User: One glutamate on this target's surface pairs with two arginines of the nanobody at once, and an arginine of the target's own sits close by. What does such a site want from a binder? The target is a LysR family transcriptional regulator from Pseudomonadota, perhaps only one domain of it. These are the sequences I'm starting from.

Target: MDRLLSMAVFVSAVEEGSLVSAARRFGLSPSMAGKHVSAIEEQLKVRLLQRSTRKLTLTDVGRSYYTRCKRLLEEYEDANREAQDAQQSVHGILRVAAPTTFGALHLGRVVSNYLAEYHDVSIETR

Starting nanobody: QVQLVESGGGVVQAGGSLRLSCAASGSFDFIARMAWYRQAPGNVRRLVAAIRSVLGRTNYEDSVRGRFTISRDNAENTVSLQMNSLKPEDTAIYYCNVLYYDSSDKSIEDSWGQGTQVTVSS

Model: The glutamate is target Glu16, and the two arginines are the binder's Arg33 and Arg52. Target Arg25 is the nearby positive charge. Around them, target helices offer both charged and greasy surface, while a target loop from Lys55 to Leu58 meets the binder's CDR3. Numbering simply runs along each chain, so it isn't an antibody scheme. Everything here, structures and binding effects alike, is computed; nothing has been measured, and whether any of these designs really binds is unknown.

User: Take the starting nanobody as the reference, then. The first design carries the mutation arginine 57 to glutamate, in CDR2. The old Arg57 only grazes target Arg25 and Gly108. What does reversing its charge do?

Model: Computed binding stays about level, so the reference is unchanged. Glu57 forms a salt bridge with target Arg25, while the binder's Ser53 moves its hydrogen bond from target Glu15 to target Lys70. The new charge pair is sensible chemistry, but perhaps it adds little at the edge of the contact.

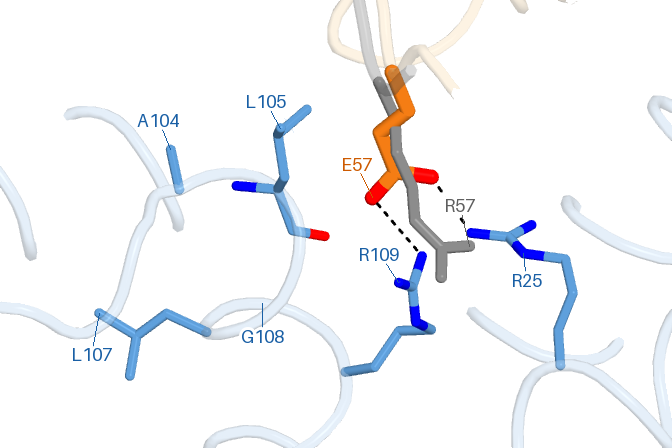
Arginine 57 to glutamate, with the old side chain in gray, the new one in orange and target residues, including Arg25 and Gly108, in blue. Here and below, any dashes link polar atoms that lie close in one sampled model; the text counts only contacts that most of the models share.

User: Now CDR3, with lysine 106 to tyrosine. Lys106 forms a salt bridge with target Asp60, and its backbone hydrogen-bonds to the backbone of target Leu58. Can a large aromatic ring stand in?

Model: It underperforms in silico by a wide margin, and the reference stays. The predicted pose is too uncertain for the new contacts to be read. One likely factor is charge: tyrosine is neutral, so it cannot replace lysine's salt bridge with the target's aspartate.

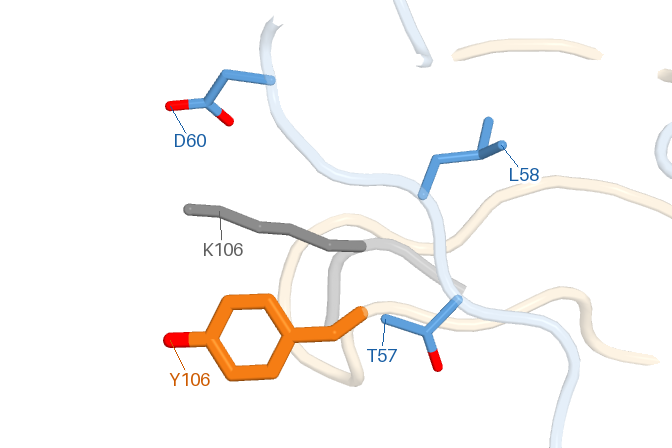
Lysine 106 to tyrosine, laid onto the earlier design's pose, near target Thr57, Leu58 and Asp60.

User: Back to that glutamate. The mutation is arginine 52 to tyrosine, in CDR2. Arg52 has a salt bridge with target Glu16, but it also lies against target Arg25, which carries the same charge. What happens when the positive charge goes?

Model: The mutation is computed to be favorable, a plain gain, and this design becomes the reference. Tyr52 packs on target Glu15 and Glu16 and hydrogen-bonds to both Glu16 and Arg25. The likely reason is that a neutral, polar ring can engage both charged residues without repelling the arginine. The pose also shifts: Ser53 now hydrogen-bonds to target Lys70 instead of Glu15, and Leu55 gains a backbone hydrogen bond to target Glu74, so the ring may not account for all of the gain.

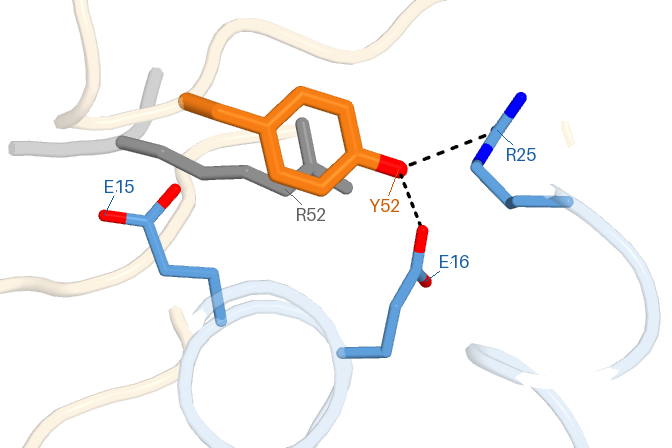
Arginine 52 to tyrosine, beside target Glu15, Glu16 and Arg25.

User: With Tyr52 in the reference, consider leucine 55 to glycine. Leu55 packs on target Glu74, Glu77, Leu115 and His119, and its backbone hydrogen-bonds to Glu74. Glycine removes the whole side chain. Is that costly?

Model: By the model, this design is about as likely to bind as the reference, which therefore stands. The backbone hydrogen bond to target Glu74 survives and the side-chain packing is gone. Elsewhere, the binder's Arg57 comes to rest on target Arg25, and Ser53 loses its hydrogen bond to Lys70. Leucine's contacts here, several of them with charged residues, may simply be worth little.

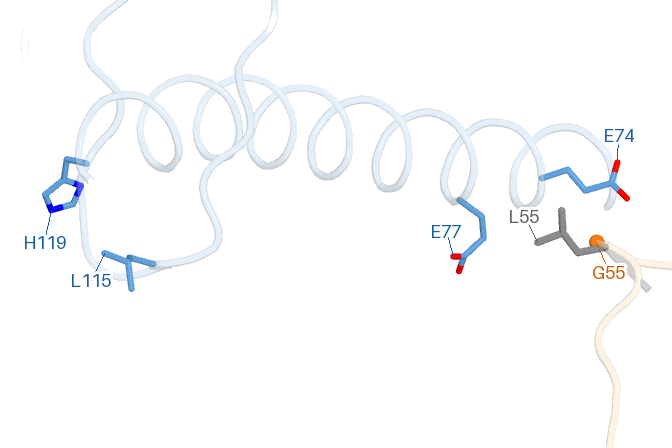
Leucine 55 to glycine, facing target Glu74, Glu77, Leu115 and His119.

User: What about leucine 99 to arginine, in CDR3? Leu99 packs on target Glu16, so a greasy side chain is lying against an acid.

Model: No real change is predicted, and the reference is kept. Arg99 still packs on target Glu16, and its side chain hydrogen-bonds to the backbone of Glu15 and Glu16. Ser53 gives up its hydrogen bond to target Lys70, which might offset the new bonds, though the contacts alone don't settle it.

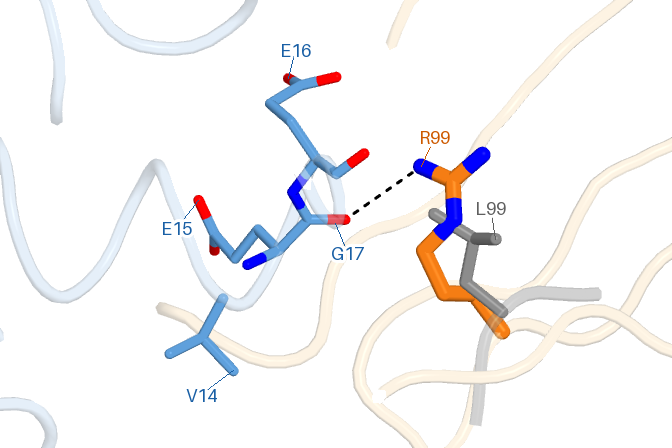
Leucine 99 to arginine, near target Val14, Glu15, Glu16 and Gly17.

User: The next mutation is valine 54 to glutamate, in CDR2. Val54 packs on target Glu15 and Lys70, and its backbone hydrogen-bonds to Glu15. Does an acid suit a spot with both charges around it?

Model: Computed binding neither rises nor falls appreciably, so Val54 remains in the reference. Glu54 makes a salt bridge with target Arg25 and packs on target Val11, but it also sits close to Glu15, an acid like itself. Its backbone bond to Glu15 holds, while Leu55 loses its own to Glu74. Attraction to the arginine and repulsion from the glutamate may roughly cancel.

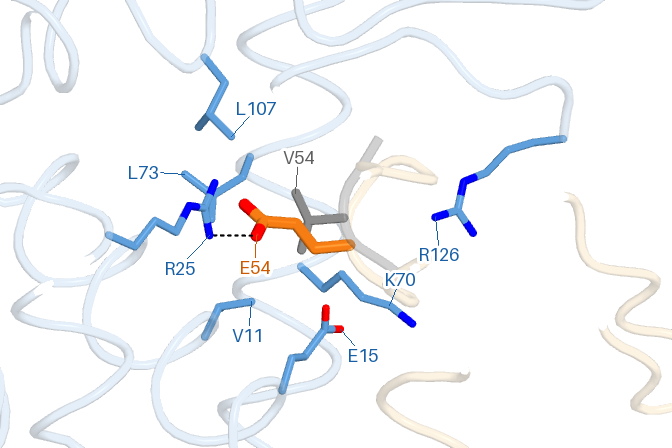
Valine 54 to glutamate, among target Val11, Glu15, Arg25 and Lys70.

User: And the same position made larger but kept greasy: valine 54 to leucine? The starting point is again Val54 on target Glu15 and Lys70.

Model: This design outperforms the reference in silico, by a plain margin, and replaces it. Leu54 reaches target Val11, Leu73 and Leu115 as well as Lys70 and Glu74, and it keeps the backbone hydrogen bond to Glu15. Leu55 loses its backbone bond to Glu74, yet the prediction still improves. The larger side chain probably helps by covering more of the target's greasy surface.

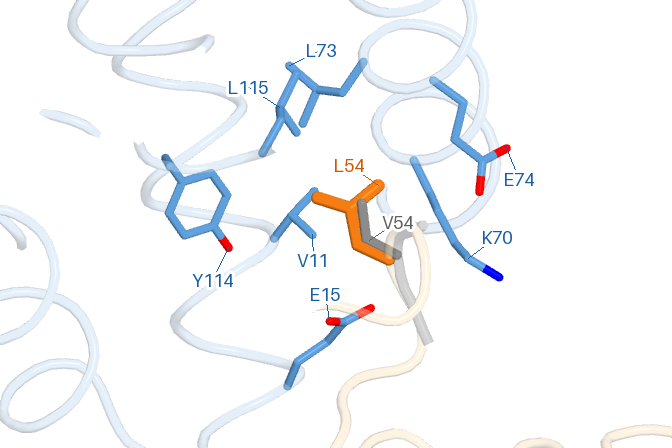
Valine 54 to leucine, with target Val11, Lys70, Leu73, Glu74 and Leu115 around it.

User: The reference now has Tyr52 and Leu54. Suppose tyrosine 52 goes back to arginine. Tyr52 packs on target Glu15 and Glu16 and hydrogen-bonds to Glu16 and Arg25. Does position 52 still matter with Leu54 in place?

Model: It does: a predicted loss, a plain one, so Tyr52 stays. Arg52 regains the salt bridge with target Glu16 but is once more near the like charge of Arg25. Ser53 loses its backbone hydrogen bond to Glu15, and Leu54 no longer packs on Leu115. As before, a salt bridge bought with repulsion seems a poorer bargain than the neutral tyrosine.

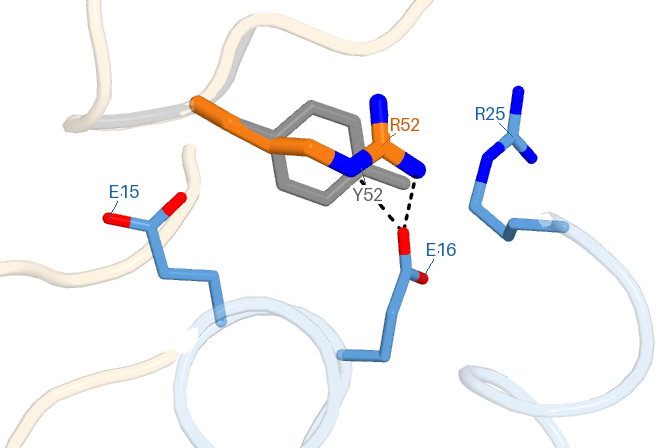
Tyrosine 52 to arginine, beside target Glu15, Glu16 and Arg25.

User: Then aspartate 105 to tyrosine, in CDR3. Asp105 makes only a glancing contact with target Thr57. Can a big ring find more to hold?

Model: The model sees next to no difference, and the reference carries on. Tyr105 merely brushes target Thr57 and Leu58. Around it contacts are exchanged: Phe30 gains packing on Leu58 and Tyr101 a hydrogen bond to the backbone of Val14, while Leu99 loses Glu16 and Ser107 loses Lys55. A side chain with so little contact before or after would be expected to matter little.

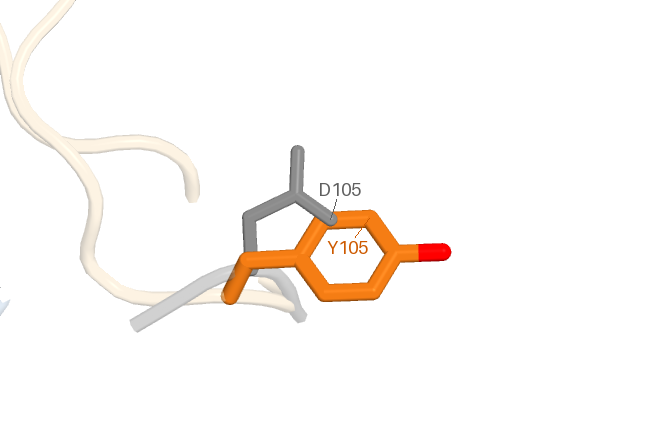
Aspartate 105 to tyrosine, a position with no target residue close enough to be drawn.

User: A small change now: serine 53 to threonine, in CDR2, which adds one methyl group. Ser53 hydrogen-bonds to target Lys70, and its backbone bonds to Glu15.

Model: Small as it is, the mutation is computed to be unfavorable, clearly so, and Ser53 is retained. Thr53 keeps the backbone bond to target Glu15 but packs on Lys70 where serine hydrogen-bonded to it. Leu54 and Leu55 both lose target Leu115, and Arg57 loses a hydrogen bond to target Tyr114. The added bulk may disturb a closely fitted stretch.

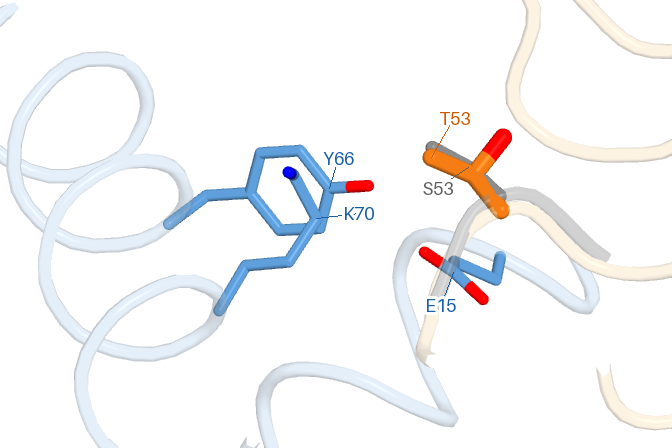
Serine 53 to threonine, near target Glu15, Tyr66 and Lys70.

User: What if leucine 54 becomes isoleucine, the same size but branched differently? Leu54 packs on target Val11, Lys70, Leu73, Glu74 and Leu115.

Model: The two come out roughly equal in the predictions, and Leu54 is kept. Ile54 still covers target Val11, Lys70, Leu73 and Glu74, adds Glu15 and gives up Leu115, with its backbone bond to Glu15 intact. Similar size and greasiness probably explain the similar result, even though Ser53 and Arg57 each lose a hydrogen bond.

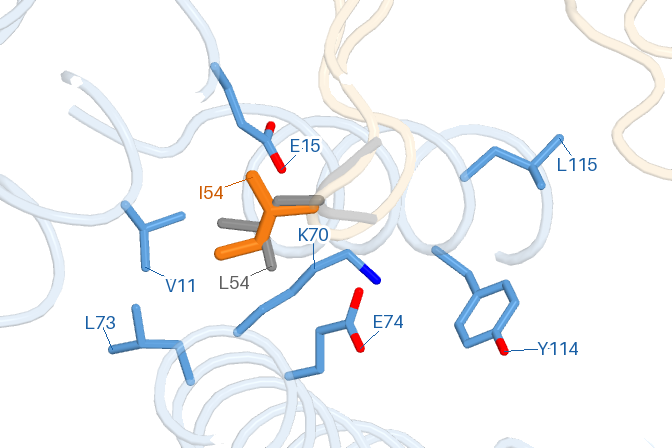
Leucine 54 to isoleucine, against target Val11, Glu15, Lys70, Leu73 and Glu74.

User: Next door, leucine 55 to phenylalanine. In the current reference, Leu55 packs on target Glu74, Glu77 and Leu115. Does a larger greasy group gain ground here too?

Model: Computed binding goes down, plainly, and Leu55 stays. Phe55 keeps all three contacts and adds target Leu73, but Leu54 loses its packing on Leu115. The bulky ring may be crowding its neighbor, so an extra contact of its own is no guarantee of a better prediction.

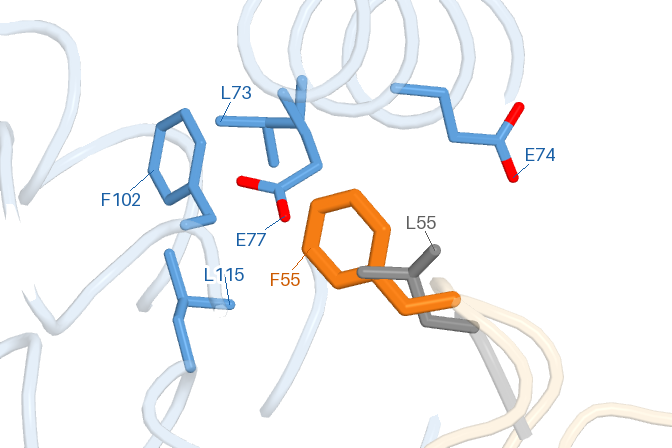
Leucine 55 to phenylalanine, over target Leu73, Glu74, Glu77 and Leu115.

User: Then there is threonine 58 to isoleucine, still in CDR2. Thr58 lies at the fringe, just touching target Glu117 and Tyr118.

Model: The prediction hardly moves, so the reference does not change. Ile58 forms a hydrogen bond between its backbone and that of target Tyr118. The isoleucine side chain itself gains no clear packing, which may be why swapping a polar group for a greasy one has so little effect.

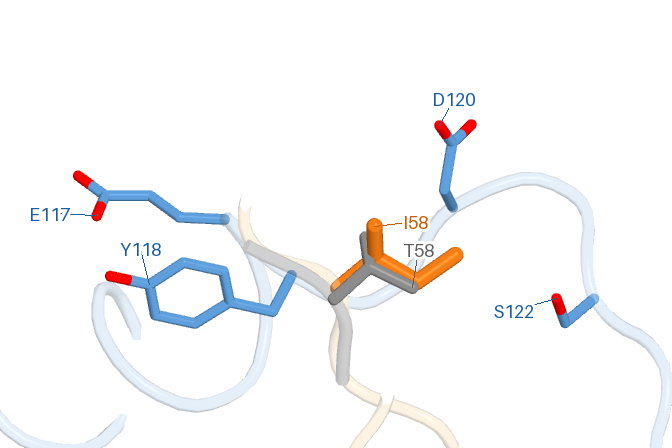
Threonine 58 to isoleucine, near target Glu117 and Tyr118.

User: Leucine 99 to arginine was tried before Leu54 arrived. Does it behave differently on the present reference, where Leu99 again packs on target Glu16?

Model: It again comes out level, and Leu99 remains. Arg99 repeats its side-chain hydrogen bonds to the backbone of target Glu15 and Glu16 and its packing on Glu16, while Asp29 adds packing on target Arg63. This time Ser53 keeps its bond to Lys70, so that loss cannot be the general explanation. The contacts don't show why the added bonds bring no predicted gain.

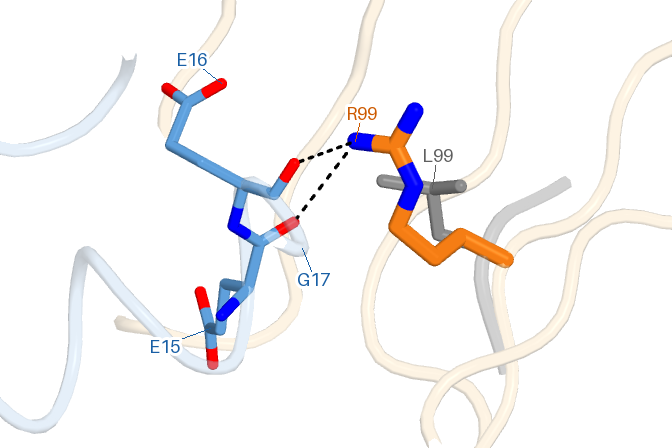
Leucine 99 to arginine on the Leu54 background, beside target Glu15, Glu16 and Gly17.

User: And leucine 55 to methionine, a slimmer, more flexible greasy side chain? Leu55 still packs on target Glu74, Glu77 and Leu115.

Model: There is no meaningful shift in computed binding, and the reference holds. Met55 touches the same three target residues. Leu54 loses Leu115 and Arg57 its hydrogen bond to Tyr114, with little predicted cost. Methionine is probably close enough to leucine in size and greasiness to serve equally well.

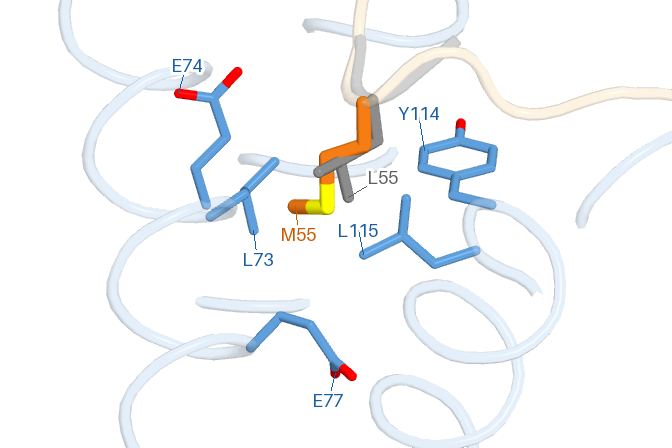
Leucine 55 to methionine, by target Glu74, Glu77 and Leu115.

User: Over to CDR1, with aspartate 29 to proline. Asp29 forms a salt bridge with target Arg63. What follows when that acid is replaced?

Model: The design is far less likely to bind, by the model, and Asp29 stays. Pro29 only skims target Leu5, Phe26 and Leu28, and the whole pose shifts. Phe30 loses target Arg63, and Leu54 and Leu55 lose Leu115. Proline has no charge to offer the arginine, which probably contributes, though its rigid backbone could matter as well.

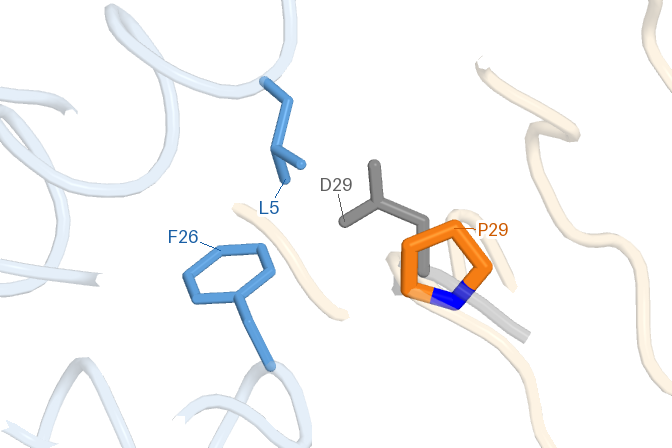
Aspartate 29 to proline, with the old binder laid onto the new pose near target Leu5 and Phe26.

User: So which design stands at the end?

Model: The one with two mutations from the start, arginine 52 to tyrosine and valine 54 to leucine. It is predicted to bind far better than the starting nanobody, and its modelled interface is confident.

Final nanobody: QVQLVESGGGVVQAGGSLRLSCAASGSFDFIARMAWYRQAPGNVRRLVAAIYSLLGRTNYEDSVRGRFTISRDNAENTVSLQMNSLKPEDTAIYYCNVLYYDSSDKSIEDSWGQGTQVTVSS

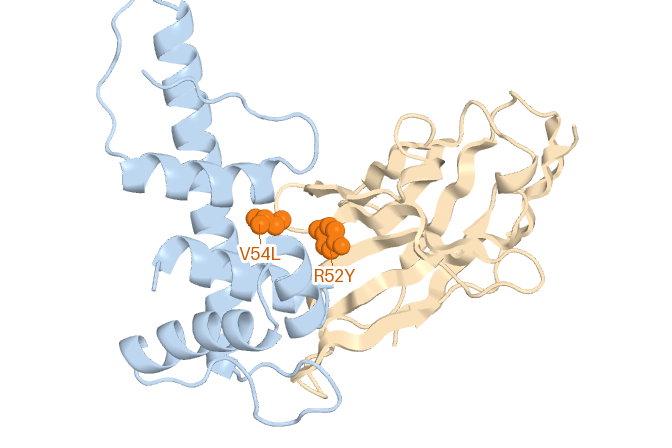
The whole final complex, with the target in pale blue, the binder in pale orange and the side chains that differ from the start as orange spheres.

User: What does this target want from a binder, then?

Model: The predictions favor a neutral, polar aromatic at 52, where tyrosine serves target Glu16 and Arg25 together; arginine does worse on both backgrounds. At 54 they favor a mid-sized greasy side chain, leucine or isoleucine, over target Val11 and Leu73. Valine and glutamate there trail leucine.

Keep serine at 53, since even threonine costs. Position 55 accepts leucine, methionine or, on the earlier reference, glycine, but phenylalanine is too much. Asp29 facing target Arg63 and Lys106 facing Asp60 look like charged anchors. Each was tested with only one replacement, so charge may not be the whole story.

Positions 58, 99 and 105 tolerate the changes tried, as does 57, though that was tested only on the starting nanobody. Phe30, Tyr101, Ile108 and Glu109 also make contacts in the final model, but they were never varied, so their importance is open.

What to avoid, as far as the predictions go, is a positive charge at 52 beside target Arg25, extra bulk at 53 or 55, and loss of the charged residues at 29 and 106. A new hydrogen bond or salt bridge is not enough by itself: several appear here with no predicted gain.